Designing a nanobody against an EthD domain-containing protein

The target is an EthD domain-containing protein from an Actinomycetes bacterium.

Target sequence: MTVKVHIWLRRKEGISPEDFREYWVNTHAPISRDGYEHLKGYDIHLVTKVPRDAEAPYDGLAVLTWEDRDGFGADMQSEVAKQGTDDLANFTSASGLLFVEEIPVK

Starting nanobody, numbered sequentially along the chain: QVQLQESGGGLVQAGGSLRLSCAASGQTFSLLYAGWFRQAPGKEREFVALIFPAIDFTYYADSVQGRFTISRDNAETTVYLQMNSLKPEDTAVYYCAARNFFFGPDGILKDYWGQGTQVTVSS

The predicted pose of the binder on its target:
């Protein structure tokens, strides 16, 4: 059974959108990308525009995919998982993880 | 702001059984997982078992697969480790651990650890 998670992130106060992007792509994501033995997918979705004056609910979304639960479990118990989690405080003010089901409708 | 308290350790003969408990208190609503790690004298701390409450999934180290069972109560405030067919190499301090994966204005993302409970398996 595939495991897919969405991790939403809000940018840390005092960090520009460009610094947030740079840190995420060049510093944070490589921890998981290179360290998780079983990770099969890692996509970053940055919020670039909000259609109104309304505040976006988050500044970016990480989409991570494992092909099975055992690979997910192995990676989550690893020191890489601790390292990645600890690193969030360096560029985010809030985040959360959701388990999701991907349903292709087109 | 999660506190973890282990209990249930002790001395047991090889082939015997023990049940460890980990009582969690405080803000437990954002826990990604809870589980058990252990550390034998002179060795690195090693993974034993995890439970992911949101998806009711359990994951075990190869060395304990089939002998140990992790579970939780209905209120999800207590996590258990049932240890069967114990071997001398299972001797260690067993630590309850939990990790949240949410923080916001009022919280900090953190790993939580108990104080540990000694398990000694005599031959």
């Amino acid at each position: 059974m595939t495991v897919k998670v969405h991790i939403w992130l809000r940018r840390k106060e005092g960090i520009s959108p460009e610094d947030f992007r740079e840190y995420w792509v060049n510093t944070h994501a490589p921890i998981s990308r290179d360290g998780y033995e079983h990770l099969k997918g890692y996509d970053i979705h940055l919020v670039t525009k909000v259609p109104r004056d309304a505040e976006a609910p988050y500044d970016g979304l990480a989409v991570l995919t494992w092909e099975d639960r055992d690979g997910f479990g192995a990676d989550m118990q690893s020191e890489v998982a601790k390292q990645g989690t600890d690193d969030l405080a360096n560029f985010t003010s809030a985040s959360g993880l959701l388990f999701v089901e991907e349903i292709p409708v087109k | 702001q999660v506190q973890l308290q282990e209990s249930g350790g002790g001395l047991v003969q090889a082939g015997g059984s023990l049940r460890l408990s980990c009582a969690a208190s405080g803000q437990t609503f954002s826990l990604l997982y809870a589980g058990w790690f252990r550390q034998a004298p002179g060795k690195e701390r090693e993974f034993v078992a995890l439970i992911f409450p949101a998806i009711d999934f359990t994951y075990y180290a190869d060395s304990v697969q089939g002998r140990f069972t992790i579970s939780r109560d209905n209120a999800e405030t207590t996590v258990y480790l049932q240890m069967n067919s114990l071997k001398p190499e299972d001797t260690a301090v067993y630590y309850c651990a939990a990790r949240n994966f949410f923080f916001g204005p009022d919280g900090i993302l953190k790993d939580y650890w108990g104080q540990g409970t000694q398990v000694t398996v005599s031959s």

Nothing here is measured: every structure and every effect on binding is a computed prediction.

1. We put tyrosine in place of the nanobody's Phe57, in CDR2, and glutamate in place of Phe103, in CDR3. Predicted binding is much weaker. Tyr57 stays against the target's Arg69 and adds a hydrogen bond to Asp70. Glu103, however, gives up the ring's contacts with target Leu88 and Ala94 and the backbone hydrogen bond to Ser95. A charge probably suits this nonpolar patch poorly, though the replacements are not separated. The starting design remains the parent, our best so far.

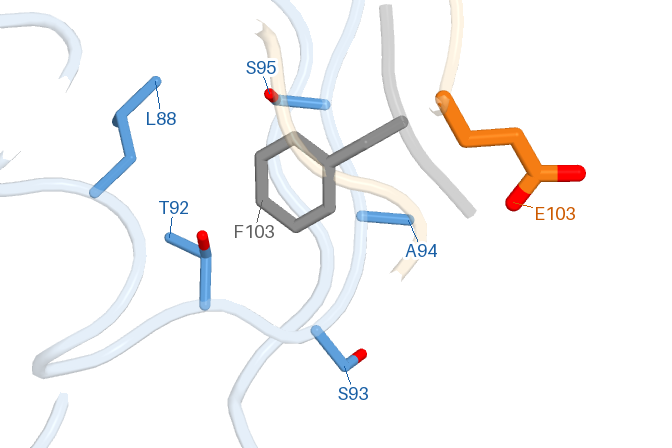
Glutamate in place of Phe103 near target Leu88, Ala94 and Ser95, with the old side chain gray, the new one orange and target residues blue. Each close-up shows one of several predicted models, with close polar atoms joined by dashes; the text follows the consensus of the predictions, so the two can differ.

2. Next comes lysine in place of Arg99, in CDR3. This comes out ahead in the prediction. Arginine lay against the target's Ala81 and Lys82, hydrogen-bonding to the Ala81 backbone; lysine bonds to Thr85 instead. The pose shifts: nanobody Gly107 gains a backbone hydrogen bond with target Ser95, while nanobody Phe101 loses one with Leu97. With the charge unchanged, the benefit may lie in this new seating. Lys99 joins the parent.

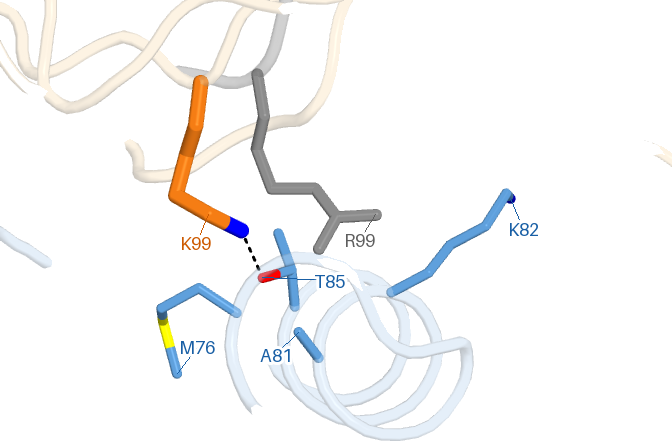
Lysine in place of Arg99, with target Ala81, Lys82 and Thr85.

3. Now we have phenylalanine in place of Leu32, in CDR1, and glycine in place of Phe102, in CDR3. Computed binding goes up. Leucine reached only the target's Leu97, whereas the ring also meets Phe72, Met76 and Phe99, plausibly filling a hydrophobic space between helix and strand. Phe102 had no lasting contact to lose, and nanobody Phe101 recovers its backbone bond with Leu97. Either replacement could contribute, and both carry forward.

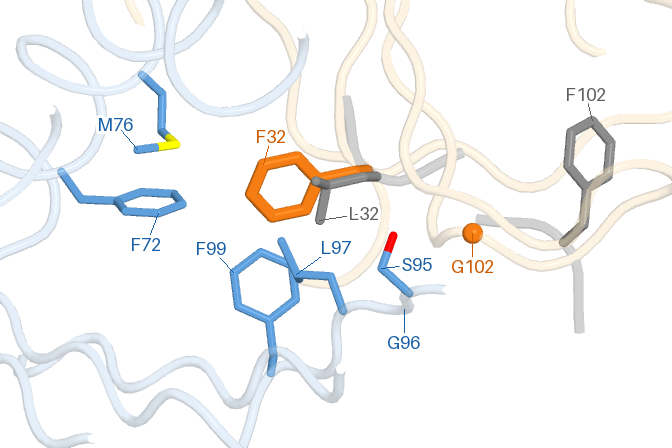
Phenylalanine in place of Leu32 and glycine in place of Phe102, with target Phe72, Met76, Gly96, Leu97 and Phe99.

4. With serine in place of Phe32 and leucine in place of Gly102, the nanobody is predicted to bind far worse. Small, polar serine holds none of the ring's hydrophobic contacts, and Leu102 only grazes target Trp8, Ser95 and Gly96. The backbone bond from nanobody Phe101 to target Leu97 also disappears. We keep the parent.

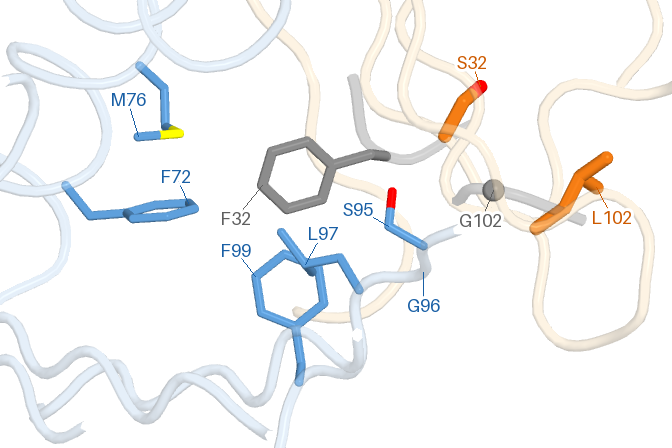
Serine in place of Phe32 and leucine in place of Gly102, with target Phe72, Gly96, Leu97 and Phe99.

5. This step pairs serine in place of Phe32 with methionine in place of Phe52, in CDR2. Computed binding drops sharply. Methionine meets the target's Phe72 and Met76 just as phenylalanine did, while Ser32 again has no lasting partner. That makes the missing ring at 32 the likelier cause, and the parent stands.

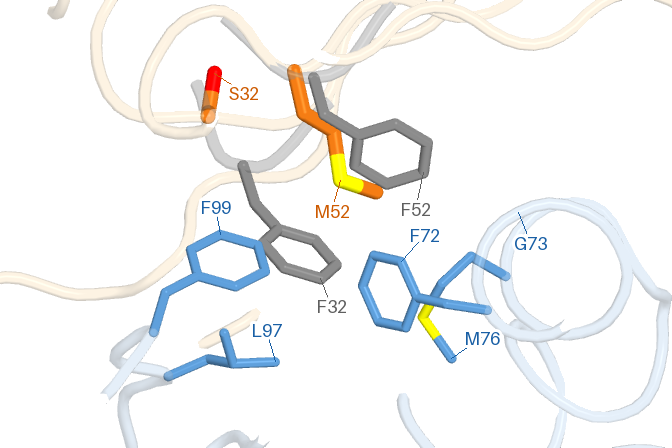
Methionine in place of Phe52 and serine in place of Phe32, with target Phe72, Met76, Leu97 and Phe99.

6. We try methionine in place of Phe52 together with valine in place of Phe57. The pair falls far behind in the prediction. In the parent, these CDR2 rings rest on the target's helix, Phe52 against Phe72 and Met76, and Phe57 against Arg69. The variant cannot be placed reliably, so we have no new contacts to explain the loss. Neither replacement is kept.

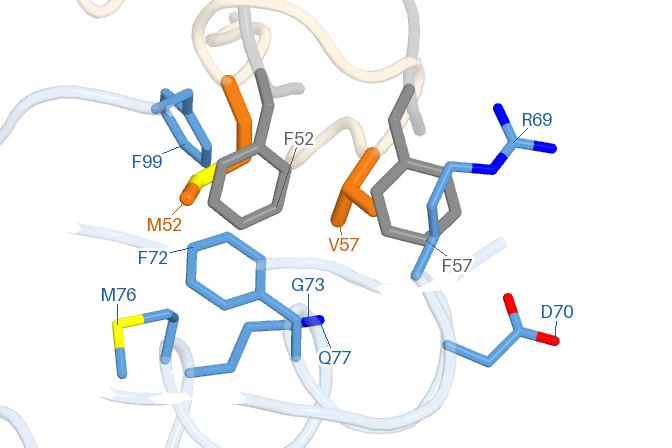
Methionine in place of Phe52 and valine in place of Phe57, with target Arg69, Phe72 and Met76.

7. Glutamate in place of Asp111, in CDR3, leaves predicted binding about the same. Aspartate sits near the target's Asp86, a like charge; the longer glutamate brushes Lys82 and Thr85. Meanwhile, nanobody Lys99 gains contact with Thr85 and framework Trp113 loses Lys82. These small shifts may cancel, and the parent retains Asp111.

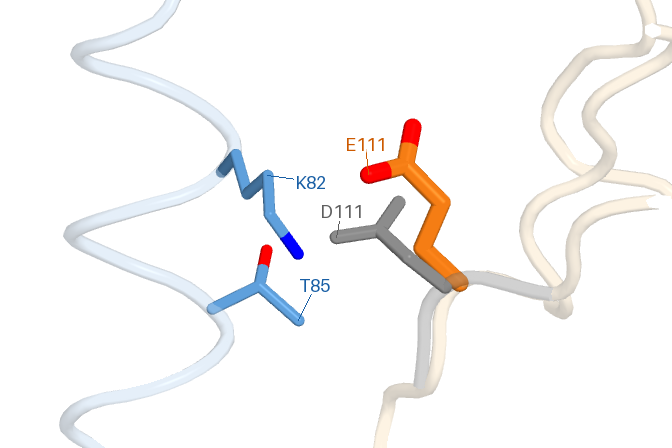
Glutamate in place of Asp111, with target Lys82 and Thr85.

8. Here CDR3 takes histidine in place of Phe101 and valine in place of Leu109. Together they are predicted to strengthen binding. Histidine trades nonpolar contact with target Leu97 and Phe99 for an extra hydrogen bond to the Leu97 backbone, preserving the existing one. Valine no longer reaches target Leu88, but stays along Ser95, Gly96 and Leu97, with the backbone bond to Ser95 intact. A polar ring plausibly suits an exposed strand edge, although we cannot divide the credit. Both enter the parent.

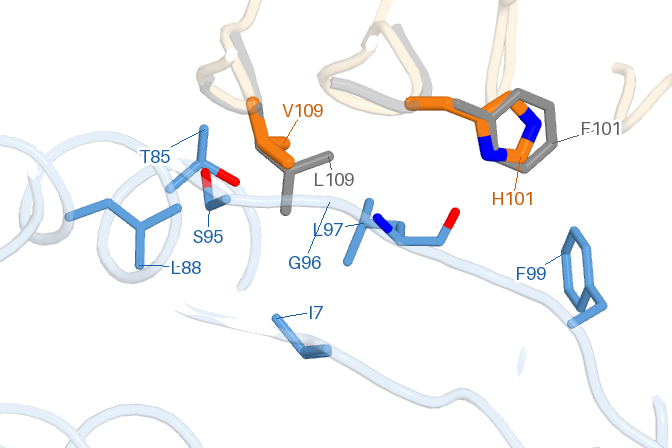
Valine in place of Leu109 and histidine in place of Phe101, with target Leu88, Ser95, Gly96, Leu97 and Phe99.

9. Take leucine in place of Phe32 and, in CDR3, tyrosine in place of Gly107. Predicted binding is far weaker. The parent's ring now spans target Val5, Phe72, Leu97 and Phe99, and leucine reaches only Leu97 and Phe99. Tyr107 preserves the backbone bond with target Ser95 but adds no contact for its bulk. The salt bridge from framework Arg45 to target Glu79 also goes. The parent is unchanged.

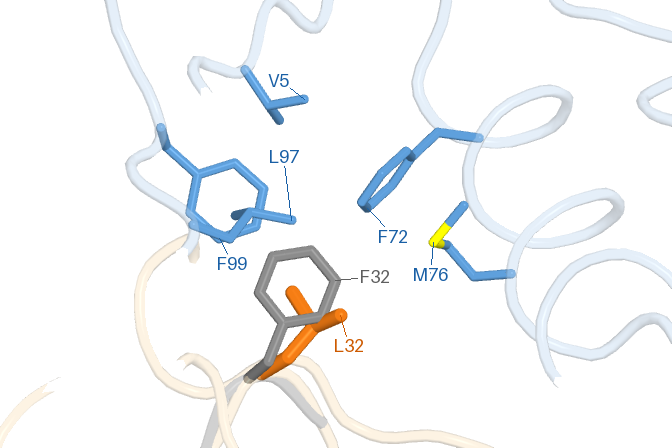
Leucine in place of Phe32, with target Val5, Phe72, Leu97 and Phe99.

10. Staying in CDR3, we put valine in place of Ile108 and phenylalanine in place of Val109. Computed binding hardly moves. Ile108 only skimmed target Ser95, and Val108 settles against Ala94. Phe109 keeps valine's strand contacts and extends to target Ile7, Thr85 and Leu88, while nanobody Asp111 loses Thr85. There seems to be room for a ring, but the wider contact brings no evident gain, so we stay with the parent.

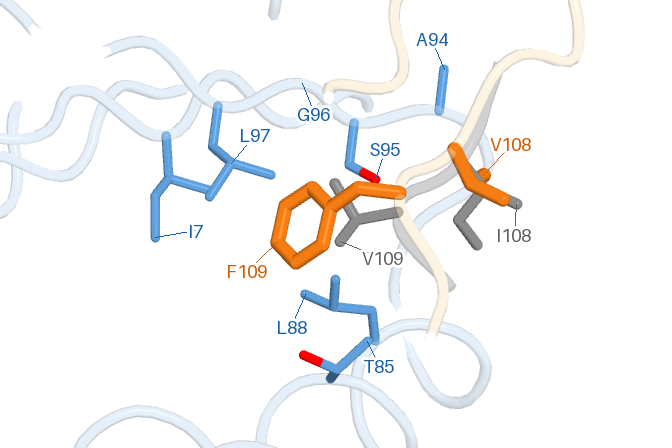
Phenylalanine in place of Val109 and valine in place of Ile108, with target Ile7, Thr85, Leu88, Ala94 and Ser95.

11. Asparagine in place of Tyr59, in CDR2, is predicted to weaken binding greatly. Tyrosine lies across the target's helix at Asp70, Gly73 and Ala74; asparagine touches only Gly73. This replacement stands alone, so the loss belongs to this position. Glycine and alanine leave a flat helical surface, which a broad ring probably covers better than a short amide. The parent keeps Tyr59.

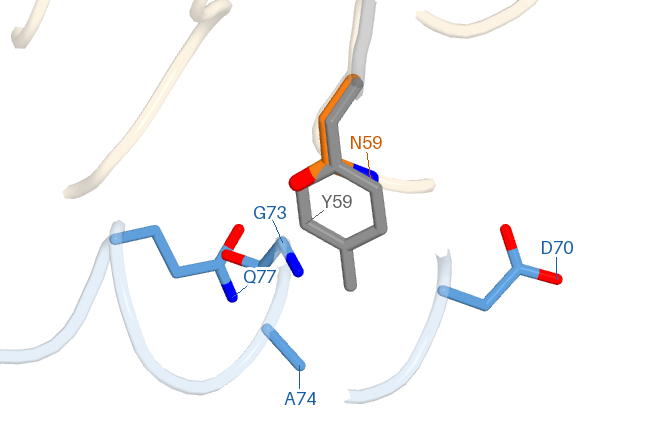
Asparagine in place of Tyr59, with target Asp70, Gly73 and Ala74.

12. We combine serine in place of Phe32 with phenylalanine in place of His101. The design comes out far behind in the prediction. Serine once more loses the hydrophobic cluster. Phe101 rests against target Leu97 and keeps the backbone pairing, but cannot supply histidine's extra hydrogen bond. Since earlier parents carried Phe101, serine is the stronger suspect. Both are discarded.

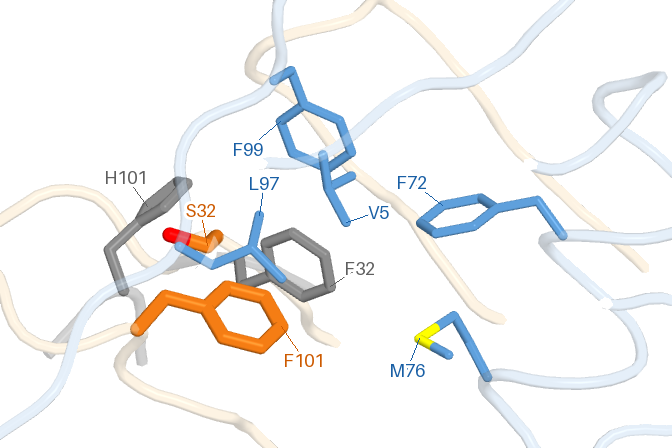
Phenylalanine in place of His101 and serine in place of Phe32, with target Val5, Phe72, Leu97 and Phe99.

13. In CDR2, we put tyrosine in place of Asp56 and phenylalanine in place of Tyr59. Computed binding goes down steeply. In the parent, Asp56 is only in glancing contact with target Arg69, and Tyr59 covers the helix. The variant has no dependable binding orientation, so contacts cannot tell us whether the lost charge, the added bulk or the missing hydroxyl matters. The parent stays.

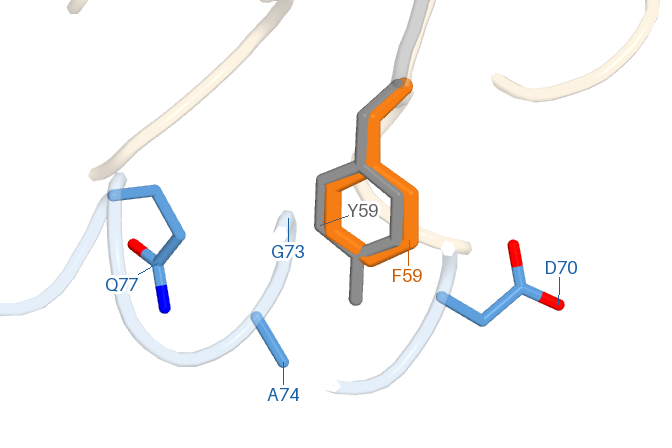
Phenylalanine in place of Tyr59, with the variant laid onto the parent's pose beside target Asp70, Gly73 and Ala74.

14. With leucine in place of Phe32 and proline in place of Val109, predicted binding is weaker. Leucine again misses target Val5 and Phe72. Proline touches target Leu88 and Ser95 but leaves Gly96 and Leu97. The backbone bond to Ser95 is lost too, as we might expect from a residue without an amide hydrogen. Either replacement could be responsible, and neither is adopted.

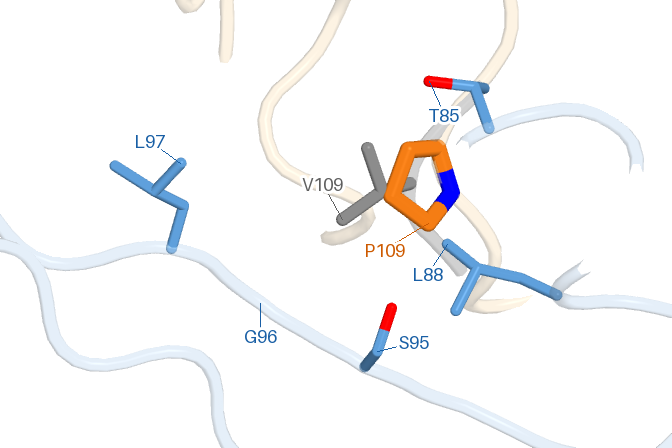
Proline in place of Val109, with target Leu88, Ser95, Gly96 and Leu97.

15. Now consider isoleucine in place of Phe32 and, in CDR2, phenylalanine in place of Ile55. This design is predicted to bind much worse. Isoleucine, like leucine, keeps target Leu97 and Phe99 but misses Val5 and Phe72, suggesting that hydrophobicity without reach is insufficient. Phe55 lies against target Arg69 and Phe99 but lacks Ile55's backbone hydrogen bond to Arg69. We return to the parent.

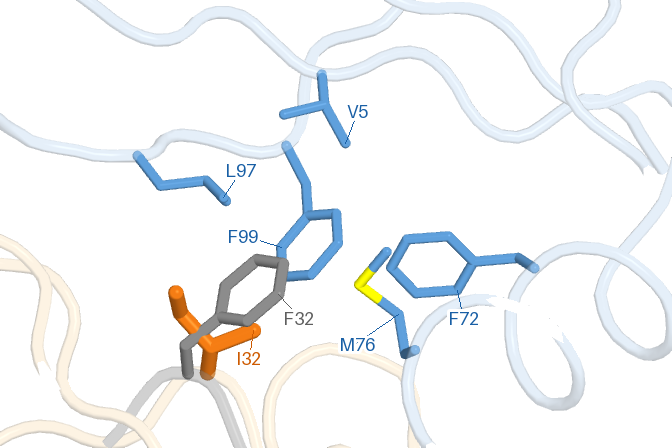
Isoleucine in place of Phe32, with target Val5, Phe72, Leu97 and Phe99.

16. Leucine in place of Tyr33, in CDR1, comes with glutamate in place of His101. Computed binding goes down. Leucine makes firmer contact with target Met76 than tyrosine did. Glutamate keeps the backbone pairing with target Leu97 but loses histidine's additional bond, perhaps because a carboxylate cannot donate to a backbone carbonyl. The parent takes neither replacement.

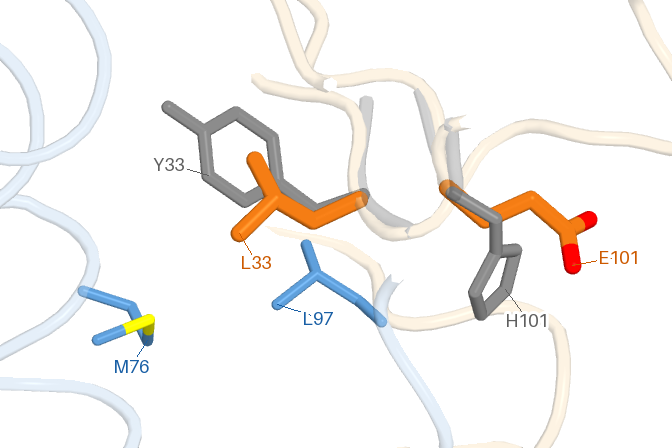
Glutamate in place of His101 and leucine in place of Tyr33, with target Met76 and Leu97.

17. We put threonine in place of Tyr33 and, in CDR2, glutamine in place of Ala54. The pair is predicted to weaken binding severely. Threonine loses tyrosine's light touch on target Met76, and glutamine only skims target Phe99, where alanine sat snugly. Nanobody Phe32, though unchanged, loses target Phe72, Leu97 and Phe99, so these neighbors may help to position it. The parent is retained.

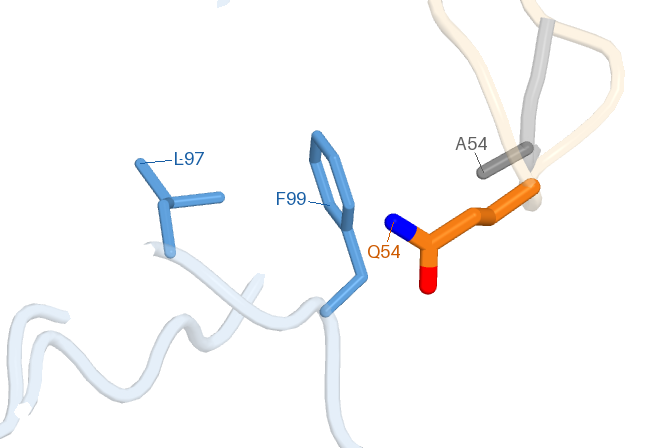
Glutamine in place of Ala54, with target Leu97 and Phe99.

The best design overall comes from step 8 and carries Phe32, Lys99, His101, Gly102 and Val109 as its replacements. It is predicted to bind far better than the start, with a confidently modelled interface.

Final sequence: QVQLQESGGGLVQAGGSLRLSCAASGQTFSLFYAGWFRQAPGKEREFVALIFPAIDFTYYADSVQGRFTISRDNAETTVYLQMNSLKPEDTAVYYCAAKNHGFGPDGIVKDYWGQGTQVTVSS

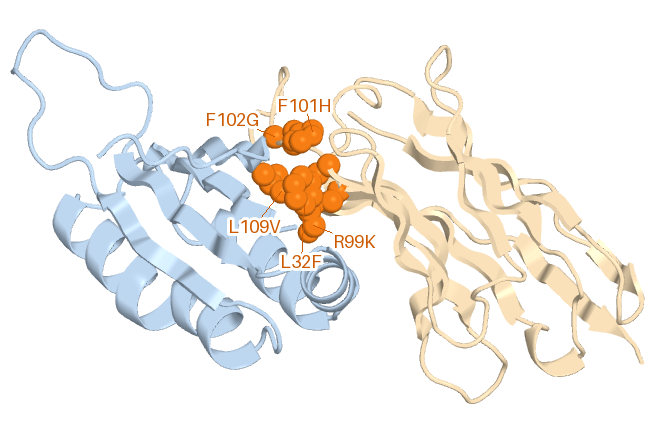
The final complex, with the target pale blue, the nanobody pale orange and side chains that differ from the start as orange spheres.

So what does this target want? The predictions favor an aromatic ring at nanobody position 32, reaching the target's Val5, Phe72, Leu97 and Phe99. Every design with a smaller residue there falls behind its Phe32 parent, although each carries another replacement too. Along the target's helix they favor tyrosine at 59, with Phe52 and Phe57 alongside, and lysine at 99 bonding to Thr85.

Along the target's strand, they favor hydrogen bonds from nanobody His101 to Leu97 and from the backbones of Gly107 and Val109 to Ser95. Position 109 appears to accept nonpolar side chains of various sizes, and 102 needs no side chain. The clearest thing to avoid is a short polar residue such as asparagine at 59. On paired evidence, the predictions also argue against shrinking 32, glutamate at 101 or 103, proline at 109, and disturbing Tyr33 and Ala54 beside the central ring.